Editing an antibody against an excisionase-family DNA-binding protein

The surface this antibody covers is an alanine-rich helix near the end of the target sequence, the tail that follows it, and a neighboring patch of leucine, aspartate and valine. The target is an excisionase-family DNA binding domain-containing protein from Pseudonocardiaceae. All structures and binding effects here are computed rather than measured, so they may be mistaken.

Target sequence: MQFEPNRMYRVKAVAEALDVSVATIYRAIEAGKLNAFKIGTGKGALRIPGGAIPAYLEECAHAAALVHGGER

Starting antibody Fv: VH: QVQLVQSGAEVKKPGASVKVSCKGSGYKLKQDLIHWVRQAPGQRLEWIGEIMPILDKPKYNQKFKGRVTLTVDISASTAYMELSSLRSEDTAVYYCARVPLPLEPGVESEIWGQGTLVTVSS VL: DVVMTQSPLSLPVTPGEPASISCRSSQSVLNSKGNNYLNWYLQKPGQSPQLLIYGASNRASGVPDRFSGSGSGTDFTLKISRVEAEDVGVYYCMQRLEIPPTFGQGTKVEIK

In silico complex, binder last:
Amino acid sequence: MQFEPNRMYRVKAVAEALDVSVATIYRAIEAGKLNAFKIGTGKGALRIPGGAIPAYLEECAHAAALVHGGER
Amino acid sequence: QVQLVQSGAEVKKPGASVKVSCKGSGYKLKQDLIHWVRQAPGQRLEWIGEIMPILDKPKYNQKFKGRVTLTVDISASTAYMELSSLRSEDTAVYYCARVPLPLEPGVESEIWGQGTLVTVSS
Amino acid sequence: DVVMTQSPLSLPVTPGEPASISCRSSQSVLNSKGNNYLNWYLQKPGQSPQLLIYGASNRASGVPDRFSGSGSGTDFTLKISRVEAEDVGVYYCMQRLEIPPTFGQGTKVEIK
């Protein structure tokens, strides 16, 4: 699977691509781990640039080395 | 039940290539970081590289640059390591290991395959 | 590459007694957030390595509490409070802060 760096993705599309919950993506954005932009108002206004997804996954890989695949 | 099963032992001549497979069962390969490590007889473990299946993006130990290729087939839940231009010094047991990415809570632990003996002899 | 140095390299023990293994890195494996990228593995005879300790001091799932890790930066220790016969094998420390991840020489623990 590839994410085009300049393409903007909806939260649901990213969640489906990574096989995780939408809530997981929102938590990553709120924690500053996944870069996102708000376009307009209301629900569904967040967009994730494709270039942000590899950076987020690389940080998860570094965290996996510390917490053995889970945070808690 | 999560397991990694590797392909069988190989005997190769110098200059040949070998491709070792690592098949996962009971889990989604997509959410992993797959490492490859080798151990020559009586020697310490040596990291070869890793691949993140979601990104299909390998990273290599510079020692092996140009001779190693890591690939993944997500639909077959199988990772591959190919090592070319084999030398006698490449005789080792080759391991794959999965490290789950912390994308969701309750992620399973690091798991290693059973190892694949590759013997390079003239 | 970060060099990992273990001491001792051979550790004969009497069952029921404690054991201690030292690991030293050639540069700090502590990141800017205060986390140590140091793991301990056990390779039992004829088996694949298994993770014992991650992040210097955290036991992996299913690892008995007789195993404990400590240390920070460049100096780390694995302790076994009471060695059992099933604990024989080669113990490795490994750093994952810098690429390539690197392993120590191993410490062979055996019953004397």

Heavy-chain residues carry the prefix H:, light-chain residues L:, and target residues none. Numbering is sequential along each chain. Each design is built on the best so far, called the reference, and compared with it.

The first design makes the edit H:E104W in CDR-H3, the third heavy-chain binding loop, and is predicted to bind worse. The glutamate lies against V20 and T24, hydrogen bonding to T24 and the backbone of S21. With tryptophan, the complex cannot be placed reliably. The large ring may be hard to fit at this partly polar site. The starting antibody remains the reference.

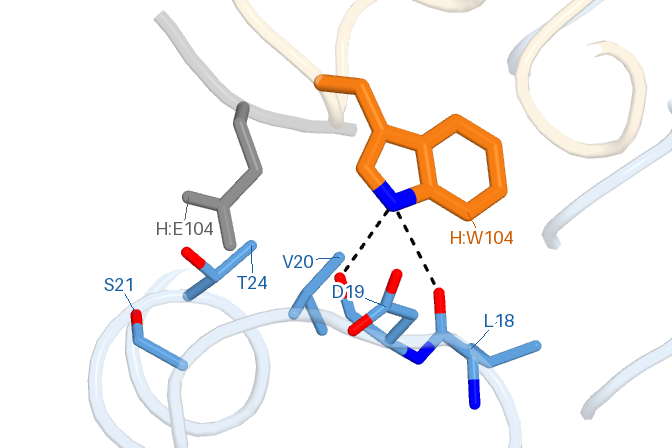
H:E104W, with the old side chain in gray, the new one in orange, and target residues including V20, S21 and T24 in blue. In every panel, a dashed line is a polar contact in that particular model; the discussion ignores those that don't recur across predictions.

Next, H:E104Q + H:S109P + L:P101F comes out ahead in the prediction. Glutamine stays against V20 but gives up the glutamate's hydrogen bonds. H:P109, also in CDR-H3, only grazes H68, as the serine did, and L:101 in CDR-L3 has no lasting target contact with either side chain. Proline might stiffen the loop, but the contacts do not explain the gain or single out an edit. All three pass into the new reference.

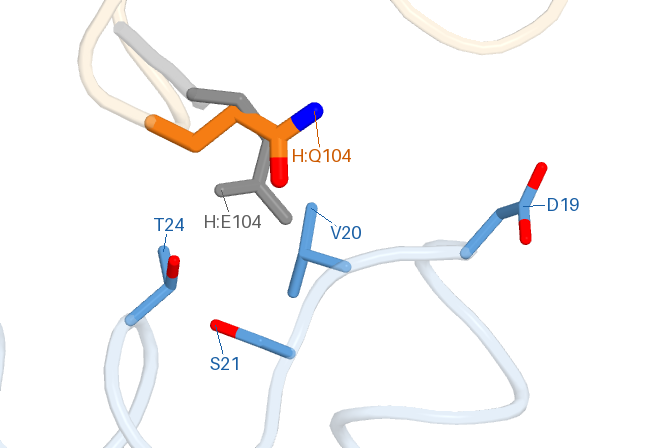
H:E104Q beside target D19, V20, S21 and T24.

With H:K57R in CDR-H2, computed binding goes up. Both lysine and arginine form a salt bridge with E58 on the target helix. Arginine's flat, branched tip can meet both oxygens of a carboxylate, which may make for a better version of the same pairing. The edit is kept.

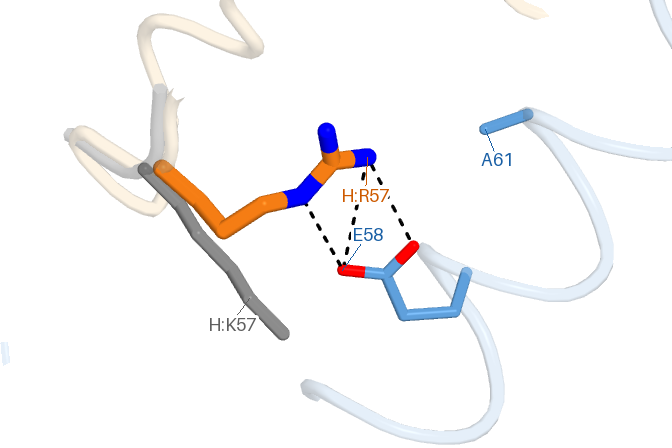
H:K57R with target E58 and A61.

L:N31D, in CDR-L1, leaves predicted affinity about the same. The asparagine just brushes H62, and the aspartate has no consistent contact. This position seems too peripheral for the added charge to matter, and the reference keeps asparagine.

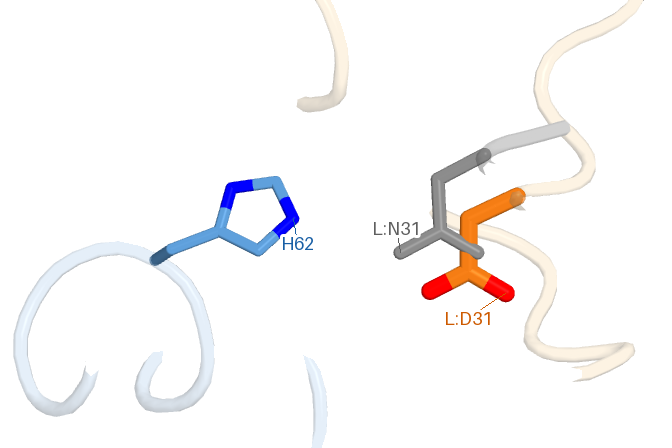
L:N31D near target H62.

H:E110P, toward the end of CDR-H3, is predicted to impair binding. Proline sits more closely against H68 than the glutamate does, but farther along the loop the backbone hydrogen bond between H:G106 and G70 disappears. Proline restricts the backbone and lacks an amide hydrogen, so it may disturb how the loop meets the target's tail. The edit is dropped.

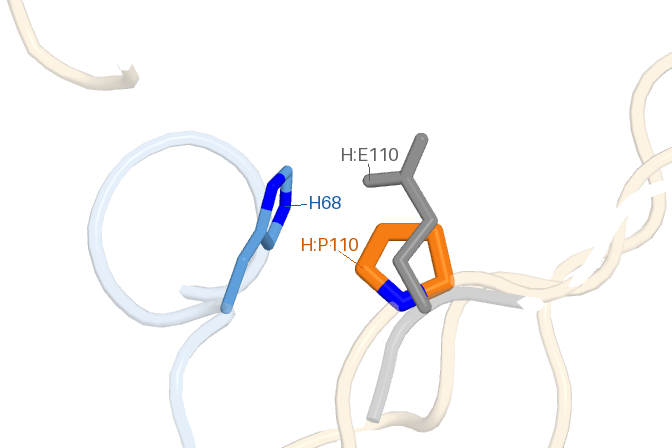
H:E110P next to target H68.

For H:V99I, at the base of CDR-H3, predicted affinity is lower. Valine only skims A64, whereas the longer isoleucine rests on A64 and H68. Elsewhere, H:Q104 settles against V20, H:V107 meets G69, and L:Y54 hydrogen bonds to the H68 backbone. Yet the bond from H:G106 to G70 is lost again, suggesting that added packing need not make up for lost backbone pairing. The reference is unchanged.

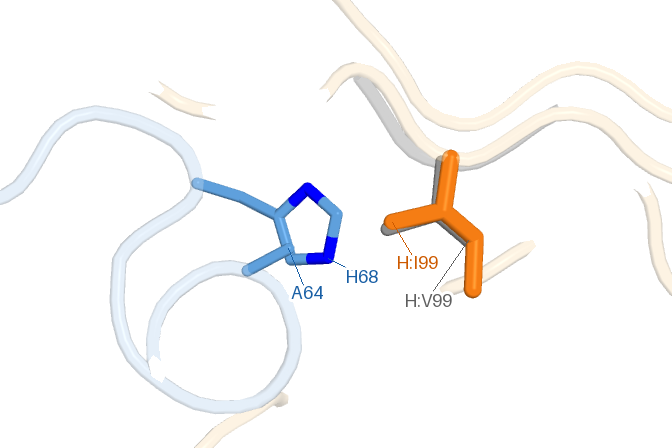
H:V99I with target A64 and H68.

The design H:I54V + H:L55T + H:G106R + L:Y54E is predicted to bind far worse. In CDR-H2, the shorter H:V54 keeps L57 and its backbone bond to M1 but loses L18, while polar H:T55 gives up leucine's close fit against P54 and L57. H:R106 loses the bond to G70. The framework residue L:Y54 spans L66, V67 and H68, but glutamate there reaches only V67.

Although H:K28 gains a salt bridge with D19, the one between H:R57 and E58 goes. Thinner hydrophobic coverage is a plausible cause of the drop, but no single edit can be blamed, and none is kept.

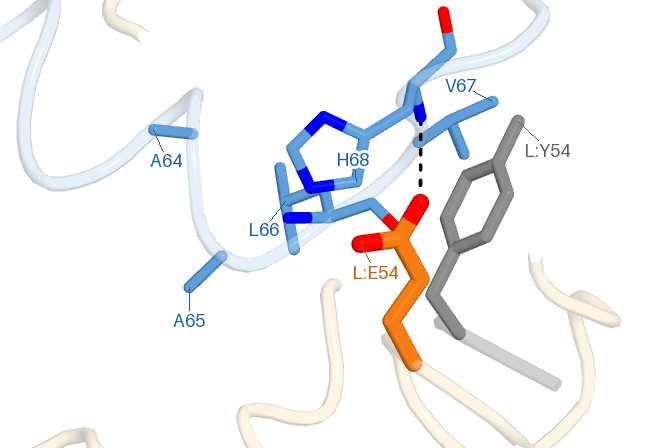
L:Y54E alongside the target stretch from A64 to H68.

With H:P102L in CDR-H3, computed binding goes down. Proline nestles among C60, A63, A64, V67 and G70, where the helix runs into the tail. Leucine instead lies against V20 and Y56, while its neighbor H:L103 loses Y56 and C60, and H:G106 loses its bond to G70. The new leucine appears to compete for a patch that is already occupied. Proline stays.

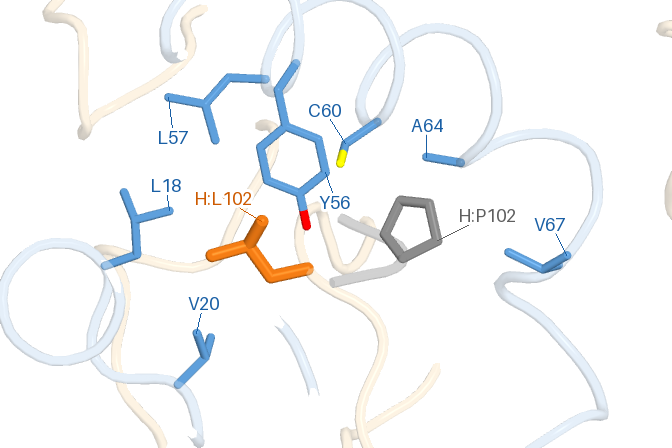
H:P102L among target residues including V20, Y56, C60 and A64.

H:Q104S comes out about level in the prediction. Glutamine makes only glancing contact with T24, G69 and G70, and serine is similarly loose beside V20 and T24. A salt bridge from H:K28 to D19 and a backbone bond from H:E108 to G69 appear without a clear net benefit. Either polar side chain seems acceptable, and the reference retains glutamine.

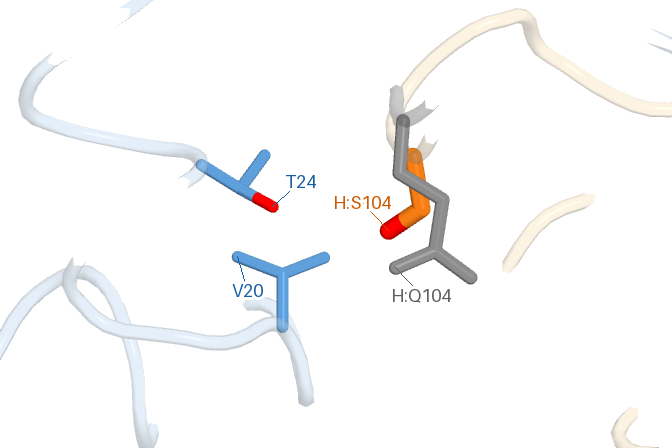
H:Q104S near target V20 and T24.

Predicted affinity for H:K59T + H:P102L + H:L103E + L:Y37W is much lower. In CDR-H2, threonine loses the lysine's salt bridge with E58. H:L102 again moves to V20 and Y56, while H:E103 leaves that hydrophobic patch, a poor setting for a charge. In CDR-L1, tryptophan still touches H62 and L66 but lacks the tyrosine's hydrogen bonds to H62. The whole antibody shifts on the target, and the individual effects cannot be separated. The set is discarded.

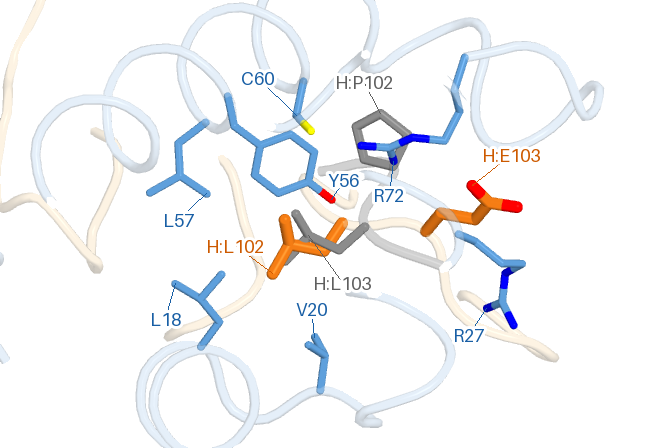
H:P102L + H:L103E with target residues including V20, R27, Y56 and C60.

H:L101F + H:P102A + H:Q104T + H:V107T, all in CDR-H3, comes out far behind in the prediction. Phenylalanine keeps the leucine's contact with A61 but not C60, and alanine only skims the surface that proline fills. H:T104 is marginal, like the glutamine, and H:T107 loses valine's light touch on the tail. Despite new salt bridges to D19 and E59, H:I54 comes off L57 and the bond to G70 breaks. A looser fit along the helix may account for the result. The reference stands.

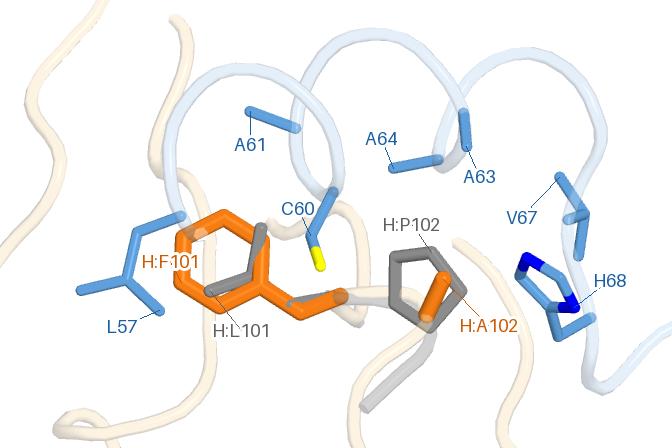
H:L101F + H:P102A with target residues including C60, A61, A63 and A64.

The combination H:K30F + H:P53V + H:V99I + H:G106I is predicted to improve binding. In CDR-H1, lysine's hydrogen bond to the A17 backbone gives way to a phenylalanine ring lying across M1, L18 and D19. H:53 in CDR-H2 has no stable target contact before or after, and H:I99 only brushes A64, like the valine. H:I106 loses the glycine's bond to G70, but H:V107 now rests on V67 and pairs its backbone with G69. H:Q104 also gains a hydrogen bond to the D19 backbone.

The aromatic packing and the rearranged hold on the tail could both help, though neither is tested separately. H:V99I lowers predicted affinity alone, so it may behave differently here or simply be carried by the others. All four edits enter the reference.

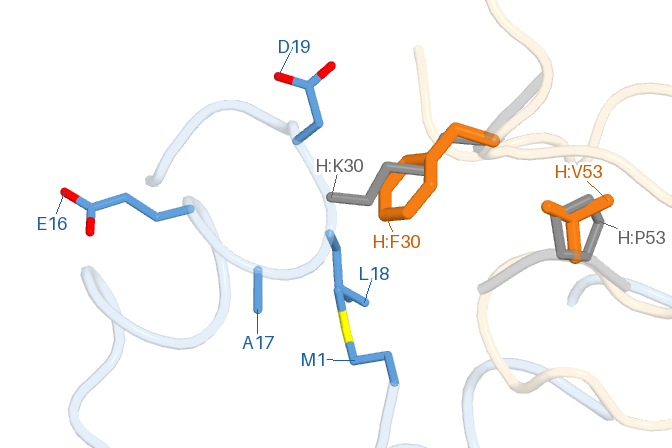
H:K30F + H:P53V with target residues including M1, A17, L18 and D19.

With H:P102T, computed binding goes down sharply. Threonine retains the proline's contacts with A63 and A64 and swaps packing against C60 for a hydrogen bond to its backbone. In the light chain, however, hydrogen bonds from L:S61 to H68 and from L:R96 to the A61 backbone vanish. Together with the leucine result, this suggests that the proline ring sets a loop shape on which other contacts depend. The edit is not kept.

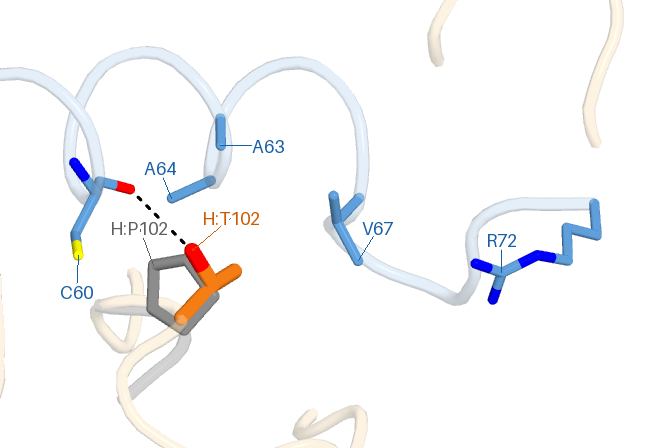
H:P102T beside target residues including C60, A63 and A64.

H:K59R + H:Q104I + L:Y37W is predicted to bind much worse. Arginine preserves the salt bridge with E58. Isoleucine loses the glutamine's bond to D19 and scarcely reaches V20. Tryptophan covers H62, A65 and L66 as tyrosine does, but without the bond to the H62 backbone. H:I99 draws closer to A64 and H68, while the backbones of H:V107 and H:E110 lose their bonds to the tail. Lost hydrogen bonding probably outweighs the packing, though the responsible edit is unclear. None is carried forward.

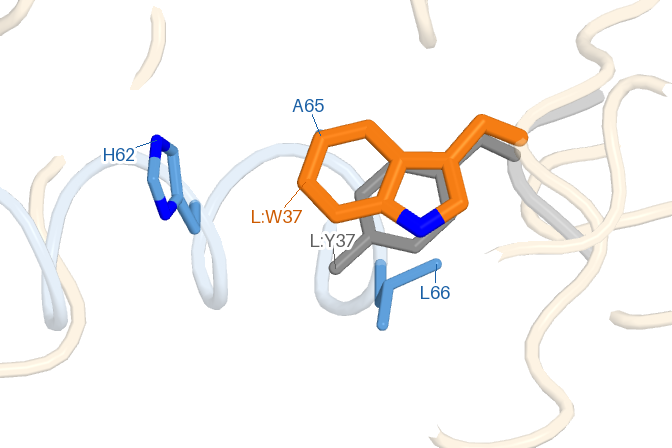
L:Y37W with target H62, A65 and L66.

For H:L55F + H:L101F + H:P109E, predicted affinity is far lower. In the reference, H:L55 fits against P54 and L57, H:L101 against C60 and A61, and H:P109 against H68. The edited complex has no dependable arrangement from which to read new contacts. The aromatic rings might crowd the helix, or removing proline might loosen the loop. The reference stays as it is.

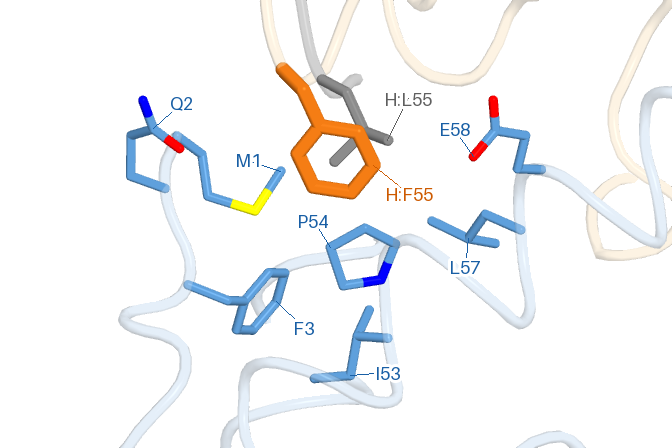
H:L55F amid target residues including M1, F3, P54 and L57.

The best design overall carries H:K30F + H:P53V + H:K57R + H:V99I + H:E104Q + H:G106I + H:S109P + L:P101F. It is predicted to bind far better than the starting antibody, and its interface is modelled with confidence.

Final sequences: VH: QVQLVQSGAEVKKPGASVKVSCKGSGYKLFQDLIHWVRQAPGQRLEWIGEIMVILDRPKYNQKFKGRVTLTVDISASTAYMELSSLRSEDTAVYYCARIPLPLQPIVEPEIWGQGTLVTVSS VL: DVVMTQSPLSLPVTPGEPASISCRSSQSVLNSKGNNYLNWYLQKPGQSPQLLIYGASNRASGVPDRFSGSGSGTDFTLKISRVEAEDVGVYYCMQRLEIPFTFGQGTKVEIK

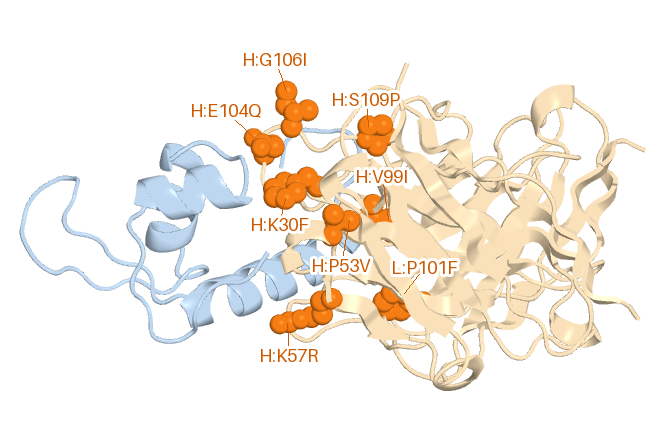
The whole final complex, with the target in pale blue, the binder in pale orange, and side chains that differ from the start as orange spheres.

Against this target, the predictions favor medium-sized hydrophobic side chains along the helix and its neighboring patch: H:I54 and H:L55 around L57, H:L101 on C60 and A61, and H:L103 on V20 and Y56. The clearest preference is for proline at H:102. Positive charges at H:57 and H:59 complement E58, with arginine preferred over lysine at H:57. Aromatic rings suit the flanks, with H:F30 by L18, L:Y37 by H62 and L:Y54 over L66 to H68, although the evidence for these comes from combined edits.

The predictions also favor a CDR-H3 backbone that pairs with the tail at G69 or G70, and accept a modest polar residue such as glutamine or serine at H:104. They argue against tryptophan at H:104, proline at H:110 and replacing H:P102. With less certainty about each edit, they also discourage tryptophan at L:37 and making the helix-facing leucines polar or aromatic.